# Fitting an antibody Fv to the strands and loops of Fe2+ transport system protein A

The surface covered by this antibody Fv was a patch of short strands and connecting loops on Fe2+ transport system protein A from Bacillota. The strands offered mostly aliphatic side chains, along with a tyrosine and some lysines, while the loops added prolines, a glycine and an arginine. None of these binders was made or assayed, so all structures and binding effects are computed predictions.

Target sequence: MKDKYISLNNLPIGKKARVKLLTSEGTTRRRMLDLGLISDTVIEALQKSPSGDPVAYYIRGAVIALRSEEAAKILVEAL

Starting Fv: VH: QVQLVQSGAEVKKPGASVKVSCKAFGYTFTDYVMHWVRQAPGQGLEWVGWILPDYDITNYAQKFQGRVTMTRDTSISTAYMELSRLRSDDTAVYYCARQDPPTPSLDIWGQGTMVTVSS VL: DIQMTQSPSSVSASVGDRVTIACRASESIEDNLNWYQQRPGKAPQLLIYAASSLQSGVPSRFSGSGSGTDFTLTINSLQPEDFATYYCQQSLELPLTFGGGTKLEIK

In silico complex, binder last:
């Protein structure tokens, strides 16, 4: 049980977190790793789209939009 | 050929607004983040903000919050930056620049738009 | 915000010289550093990304090194077209911040 970890989609806008675990599998997991979502990568939640989903994140110097269901598969430690 | 073409130079009085356009050619406009960066005469580069055109998501440097609005028209592959309540220290060349997601860098820049604010 | 400091602010050199330009971050940015060249009257152009990776189409006389807080851009065998101002830029976090620039003048 990792009580201090949250899924990325629950990280509030303006807050930073550190990647701890990807729960995605297969090609989705491969894509996430290619985006630089490796252990201890710092992510910042930047802004929601006008409709509330997706949310833009700052990952290894790039702004990347992730939908809530994608972000839910990324466990992070809030900073 | 990938390129960004910006609107022409503008001369404005203090208190006015300016809207600069940036048209993208040679790539899928909605796949890339567009940044805006300015450069006052003889000075360095200052980040203004970004827009993600696909989802109309924006983020602005704190210094410009409340005065800058970034928009886009995806049907003509064009990004816009509007700066209101202009003052003389807003005099600068304004650049649009594309973010390359695989290499977190600004890989393609527009030619720049000179905005002069004078009485 | 992460502050970027460049040195020197200007340098004069001759064609064929080797020139180094330094950039220091106020805190560790790992390898999240880009270098840009700006020729007079032109937009900046990307030279180096991720501290040491050469952008496509950039001559091999340009190289970047460093990590953490201290970075250098090196130009081997300076050419007349290298007359420009050079900027470093951190991409670890927003706001993006740039160094103050180094103006390279050809003697």
């Amino acid at each position: 049980m990792k009580d201090k970890y949250i899924s990325l989609n629950n990280l509030p806008i303006g807050k930073k977190a550190r990647v701890k675990l990807l729960t995605s599998e297969g090609t989705t997991r491969r894509r996430m790793l290619d985006l630089g979502l490796i252990s201890d990568t710092v992510i910042e939640a930047l802004q929601k789209s006008p409709s509330g989903d997706p949310v833009a994140y700052y990952i290894r110097g790039a702004v990347i939009a992730l939908r809530s269901e994608e972000a839910a598969k990324i466990l992070v430690e809030a900073l | 050929q990938v390129q960004l073409v910006q609107s022409g130079a503008e001369v404005k009085k203090p208190g006015a607004s300016v809207k600069v356009s940036c048209k993208a050619f040679g790539y899928t406009f909605t796949d890339y983040v567009m940044h805006w960066v300015r450069q006052a005469p003889g000075q360095g580069l200052e980040w203004v903000g970004w827009i993600l055109p696909d989802y109309d998501i924006t983020n602005y440097a704190q210094k410009f919050q409340g005065r800058v609005t970034m928009t886009r028209d995806t049907s003509i592959s064009t990004a816009y930056m509007e700066l209101s309540r202009l003052r003389s220290d807003d005099t600068a060349v304004y650049y649009c620049a594309r973010q390359d997601p695989p290499t977190p860098s600004l890989d393609i820049w527009g030619q720049g738009t000179m905005v002069t604010v004078s009485s | 915000d992460i502050q970027m400091t460049q040195s020197p602010s200007s340098v004069s050199a001759s064609v064929g010289d080797r020139v180094t330009i330094a950039c220091r971050a106020s805190e560790s940015i790992e390898d999240n550093l880009n270098w840009y060249q700006q020729r007079p009257g032109k937009a900046p152009q990307l030279l180096i990304y991720a501290a040491s990776s050469l952008q496509s189409g950039v001559p091999s006389r340009f190289s970047g090194s460093g990590s953490g807080t201290d970075f250098t851009l090196t130009i081997n065998s300076l050419q007349p077209e290298d007359f420009a101002t050079y900027y470093c830029q951190q991409s670890l976090e927003l706001p993006l911040t740039f160094g103050g620039g180094t103006k390279l003048e050809i003697k």

Binder residues carry H: for the heavy chain or L: for the light chain, and target residues have no prefix. Numbering is sequential along each chain. Each design was built on the running best, initially the starting Fv, and compared with it.

## CDR-H2 and CDR-L3 along the strands

The first design carried H:I57L, at a CDR-H2 isoleucine that lay against Q47, K48, S49 and A56. Predicted binding was weaker. The complex could not be modelled reliably, leaving the leucine's contacts unknown. Because the two side chains are equal in size, the result suggested that isoleucine's branching near the backbone suited this stretch.

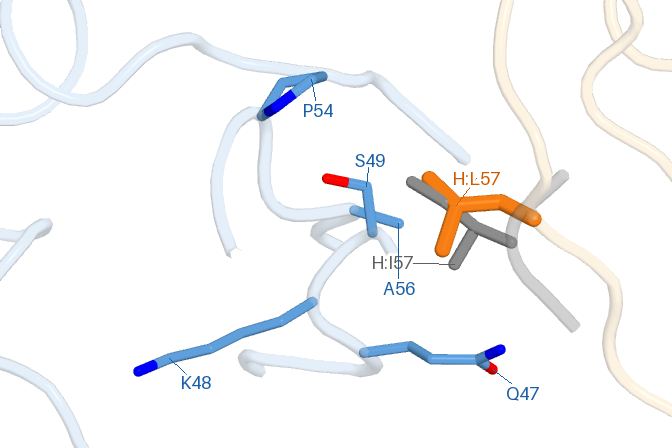
H:I57L beside Q47, K48, S49 and A56, with the old side chain in gray, the new one in orange and target residues in blue. Only one of the repeated predictions is pictured each time, with dashes for its possible hydrogen bonds; the text goes by what most predictions agree on, which may be fewer bonds.

H:I57F/L:E93L/L:L94F changed the same isoleucine along with two CDR-L3 residues. L:E93 had formed a salt bridge with K16, and L:L94 had rested on L46 and Y58. The modelled interface deteriorated, and no dependable pose emerged. Losing the charge pair or crowding in two rings could each have hurt, but their effects could not be separated.

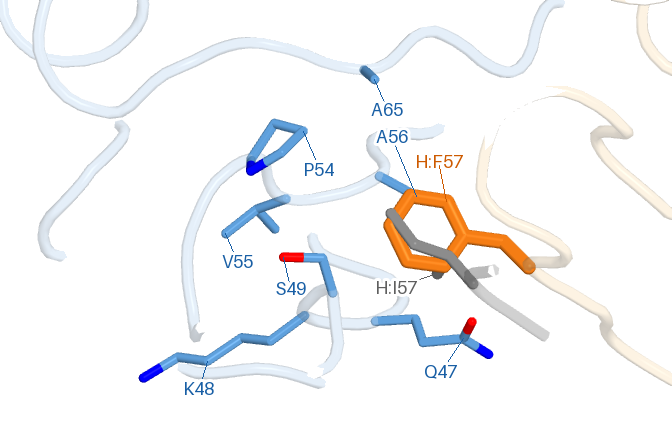
H:I57F with target residues including Q47, K48, S49, P54 and A56.

L:S91G/L:E93Y/L:L94D stayed within CDR-L3. It replaced the serine whose backbone hydrogen-bonded to Y58, the glutamate paired with K16, and the leucine against L46 and Y58. Together the swaps were predicted to diminish binding, and the Fv's placement was uncertain. An aspartate facing hydrophobic surface was a plausible cost, as were the missing glutamate and a loop loosened by glycine.

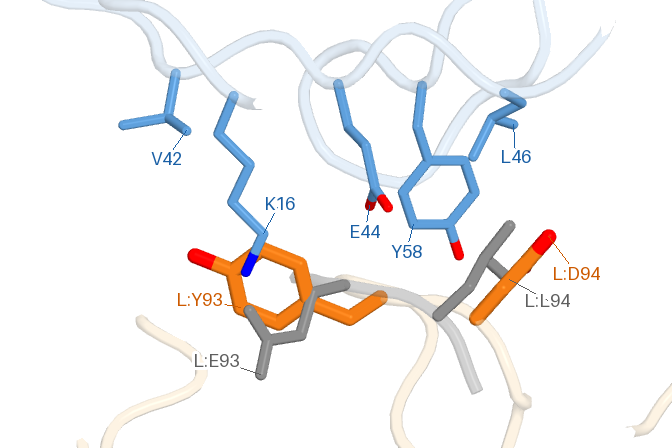
L:L94D and L:E93Y near K16, V42, E44, L46 and Y58.

## The surface from Y58 to V63

In CDR-H3, H:Q99S/H:P101F/H:L106G shortened a glutamine that contacted A62 and V63 and hydrogen-bonded to the V63 backbone. H:P101 had only grazed A62 and I64, and H:L106 had no persistent target contact. Predicted binding came out weaker, so the starting Fv remained the running best. With no trustworthy pose, the cause stayed open, although serine may have been too short to reach the V63 backbone.

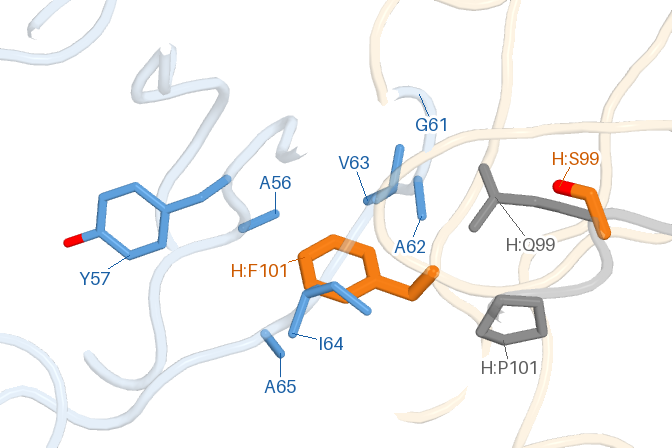
H:P101F and H:Q99S overlaid on the earlier design's pose, near G61, A62, V63 and I64.

L:S91L altered only the serine whose backbone bonded to Y58. The modelled interface improved, and this design became the running best. The hydrogen bond survived, since it did not use the side chain, and the leucine also reached G61. Glycine leaves its backbone exposed, and covering that surface with a nonpolar group probably supplied the gain.

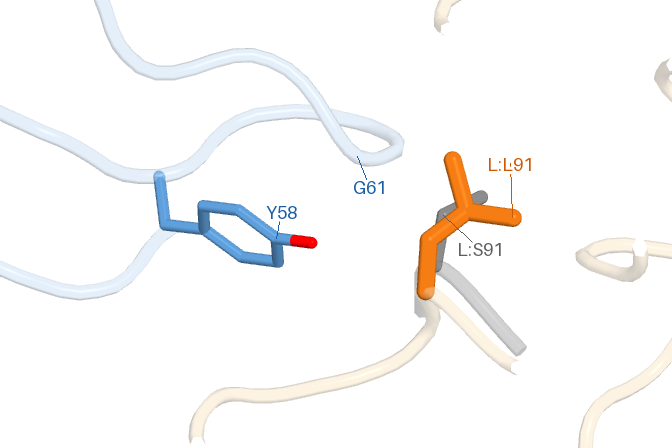
L:S91L next to Y58 and G61.

H:V33D/H:I57Y/L:L92D involved three loops. H:V33 in CDR-H1 had sat against V63, H:I57 now touched P54 as well as its earlier partners, and L:L92 had brushed Y58. Predicted binding was far weaker, and the binding geometry was unresolved. A carboxylate beside V63 would be costly to strip of water, and tyrosine may have been too bulky, but no single swap could be blamed.

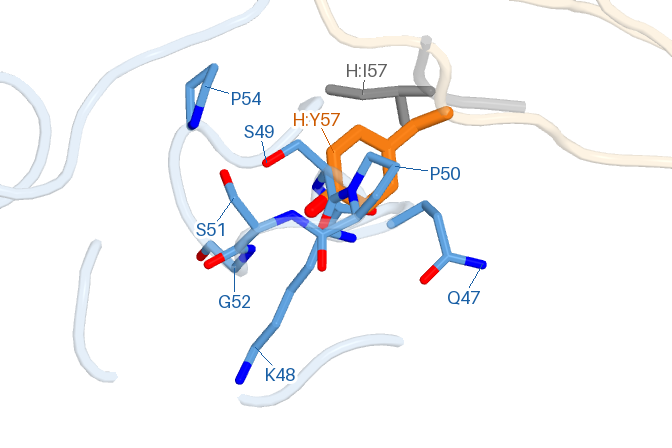
H:I57Y overlaid on the earlier design's pose, beside Q47, K48, S49, P50 and P54.

## CDR-H3 and the turn at R60 and G61

H:P104S replaced a proline that leaned on G61 and A62. Predicted binding was essentially unchanged, and the running best kept its proline. The serine still met G61 and made a hydrogen bond to the R60 backbone, which may have roughly repaid the lost contact with A62.

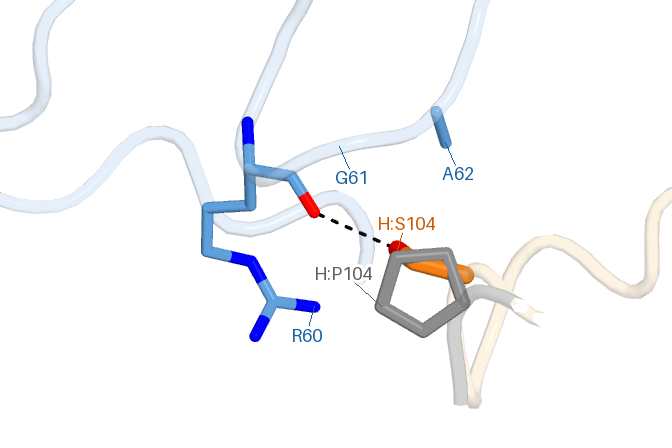
H:P104S beside R60, G61 and A62.

H:P102V/H:P104G removed that same proline and another that had no lasting contact with the target. The pair was predicted to boost binding and was carried forward. H:V102 made no regular contact either, and H:G104 only skimmed G61 and A62. Elsewhere, H:Q99 gained packing against V63 relative to the previous running best, while H:D56 lost its contact with P50. Removing two prolines may have let the loop settle differently, but the swapped residues' own contacts did not explain the gain.

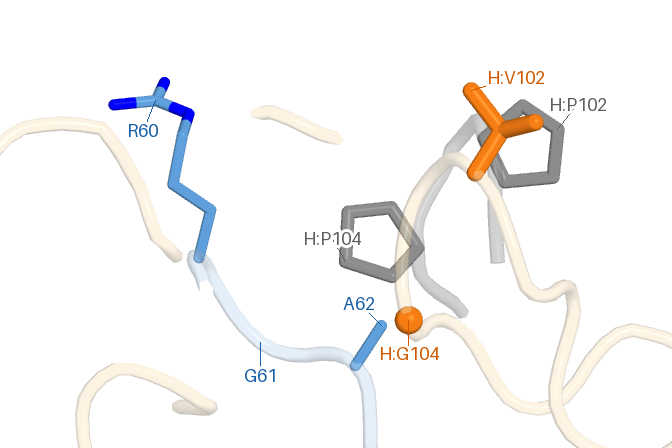
H:P104G and H:P102V with R60, G61 and A62.

H:D100W put a large ring in place of an aspartate that was in marginal contact with A62. The modelled interface deteriorated. The tryptophan found no stable partner on the target, so its hydrophobic surface apparently went unused. The aspartate may also have helped shape the loop, though the contacts could not show that.

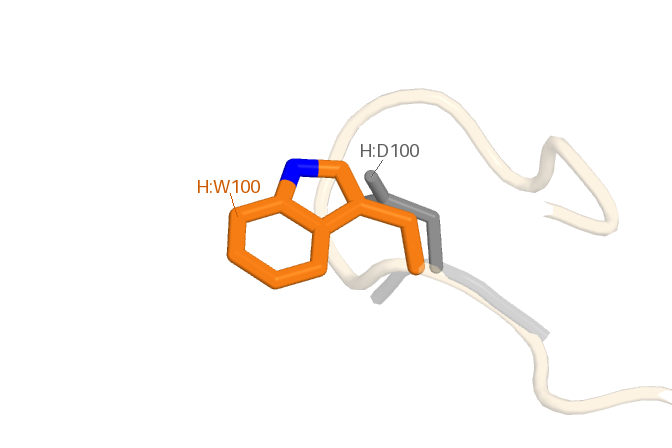
H:D100W, with no target residue near enough to draw.

## CDR-H2 from L46 to P54 and A65

H:N59V exchanged an asparagine that lightly touched L46. This swap was predicted to diminish binding. Valine made only glancing contact with L46 and Q47, and H:Q99 lost its packing against V63. The cost may therefore have come from a small shift felt in another loop, with little gained locally.

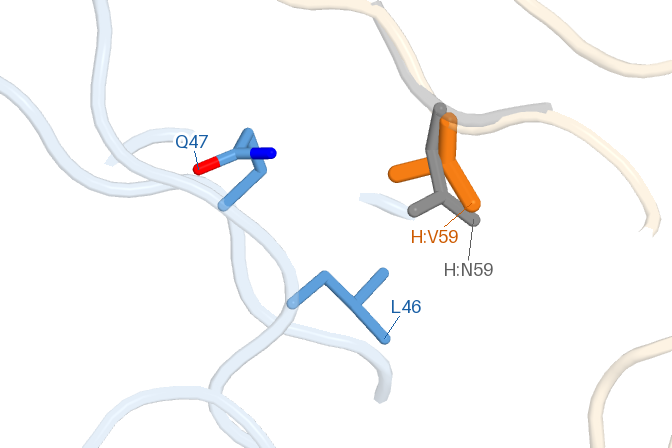
H:N59V near L46 and Q47.

Next came H:Y55N, at a tyrosine that lay across P54 and A65. Predicted binding was much weaker, and no reliable arrangement of the complex was found. Aromatic rings sit well against proline, and a small polar amide probably could not replace that broad contact.

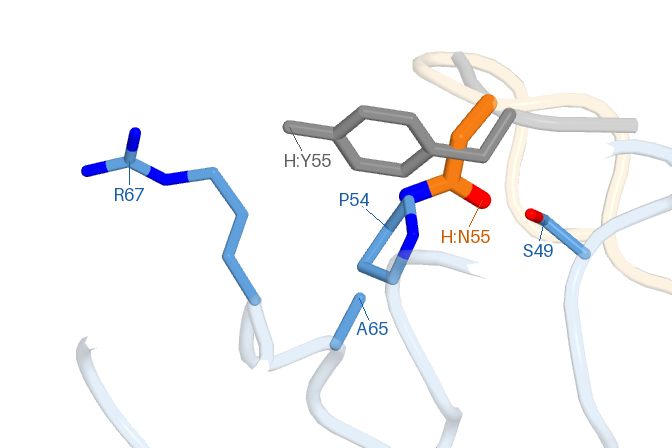
H:Y55N among S49, P54, A65 and R67.

Its neighbour was the site of H:D54E, which lengthened an acidic side chain that had no consistent target contact. Predicted binding was stronger, and the glutamate joined the running best. It did not engage the target steadily either, so the contacts offered no explanation.

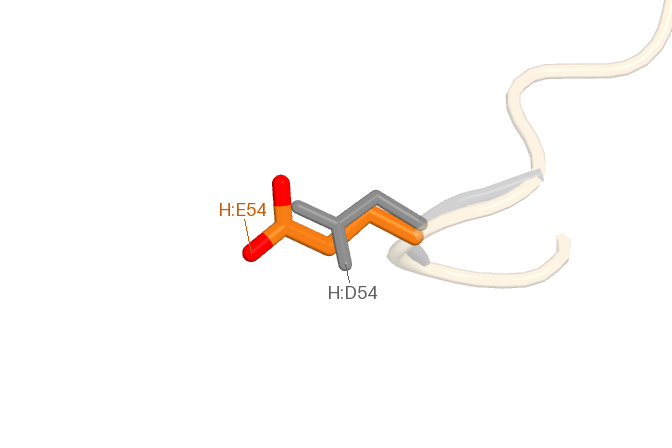
H:D54E, with no target residue within drawing range.

## The target loops at R60 and P54

H:G104P/L:N32L/L:L92Y restored the CDR-H3 proline and changed one residue each in CDR-L1 and CDR-L3. All three outgoing residues had made only faint contacts: H:G104 with G61 and A62, L:N32 with R60, and L:L92 with Y58. The modelled interface improved, and all three swaps were kept.

H:P104 now pressed on G61 and L:L32 on R60, while L:Y92 just reached V42 and Y58. The unchanged L:D31 gained a salt bridge with R60, and L:L91 lost its packing against G61. Arginine has a nonpolar stem and a charged tip, so offering it both a leucine and a carboxylate was a likely benefit, although no swap was tested alone.

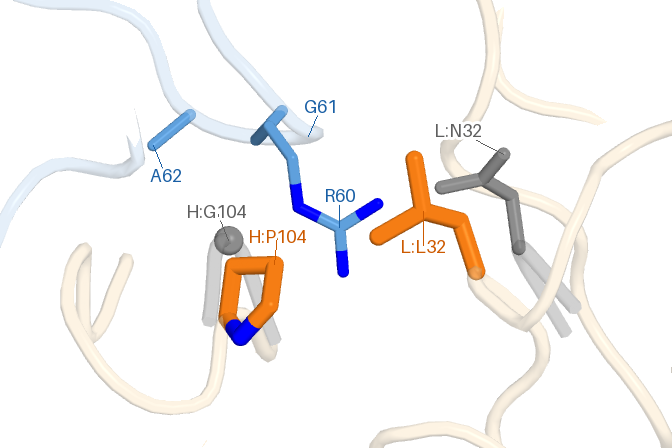
H:G104P and L:N32L around R60, G61 and A62.

H:Y55R placed a long, basic side chain where the tyrosine covered P54 and A65. It was predicted to diminish binding sharply. Arginine kept contact with P54 but not A65, and it brought a positive charge close to R67. Repulsion probably contributed, but the neutral asparagine had also fared badly here, which pointed to loss of the ring as a shared cause.

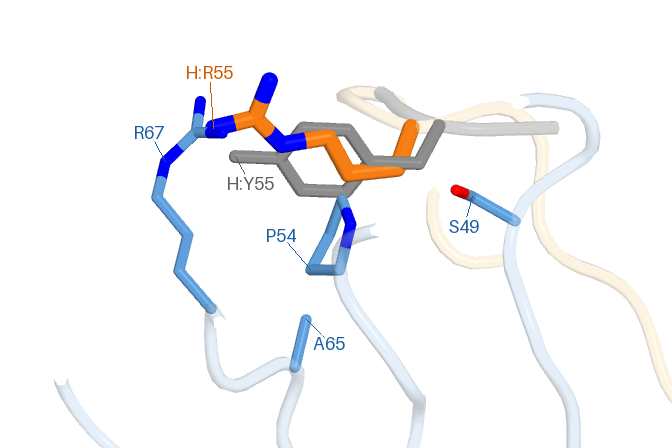
H:Y55R among S49, P54, A65 and R67.

L:L91F enlarged the leucine, whose remaining contact was its backbone hydrogen bond to Y58. Predicted binding was weaker, and leucine stayed. Phenylalanine kept that bond and reached G61, and H:Q99 gained a hydrogen bond to the G61 backbone. However, H:Q99 lost its bond to the V63 backbone and its contact with A62, and H:W50 came away from A56. Leucine thus outperformed both serine and phenylalanine, perhaps because it filled the space without displacing the heavy chain.

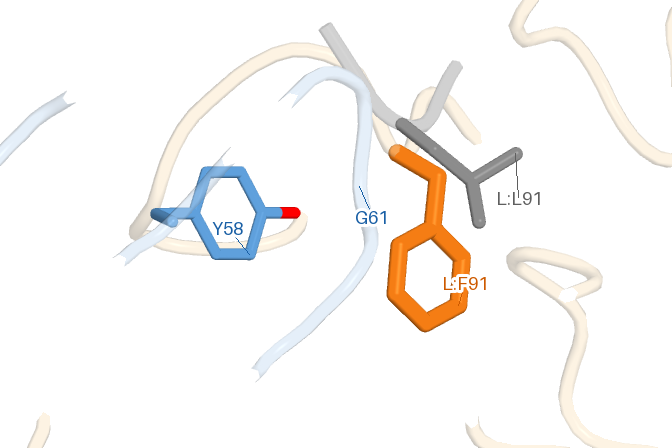
L:L91F next to Y58 and G61.

## The whole interface

The best design overall was the one produced by H:G104P/L:N32L/L:L92Y. It differed from the start by H:D54E/H:P102V/L:N32L/L:S91L/L:L92Y, with H:P104 back in place. Its predicted binding was far stronger than that of the starting Fv, and its interface was modelled with confidence.

Final Fv: VH: QVQLVQSGAEVKKPGASVKVSCKAFGYTFTDYVMHWVRQAPGQGLEWVGWILPEYDITNYAQKFQGRVTMTRDTSISTAYMELSRLRSDDTAVYYCARQDPVTPSLDIWGQGTMVTVSS VL: DIQMTQSPSSVSASVGDRVTIACRASESIEDLLNWYQQRPGKAPQLLIYAASSLQSGVPSRFSGSGSGTDFTLTINSLQPEDFATYYCQQLYELPLTFGGGTKLEIK

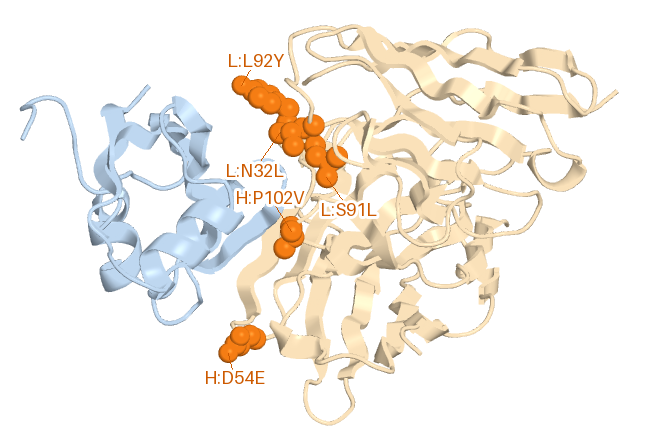
The final complex, with the target in pale blue, the binder in pale orange and side chains that differ from the start as orange spheres.

The predictions favored a closely fitted hydrophobic cover over the strands: H:V33 on V63, H:W50 on L46, A56 and V63, H:L52 on A65, and L:L94 on L46 and Y58. Single swaps supported an aromatic ring at H:Y55, isoleucine's shape at H:I57 and a medium-sized aliphatic side chain at L:L91. H:P104, over G61, was more forgiving and tolerated serine.

Around that cover, the favored design had hydrogen bonds from H:Q99 to the V63 backbone and from the L:L91 backbone to Y58. Acidic side chains met the target's basic ones, with L:E93 at K16 and both L:E30 and L:D31 at R60, which also lay against L:L32.

The predictions argued against a small polar or positive residue at H:Y55, and against large rings at L:L91 or H:D100. Less certainly, because those swaps came in groups, they also disfavored aromatics at H:I57 and aspartates facing the hydrophobic strands.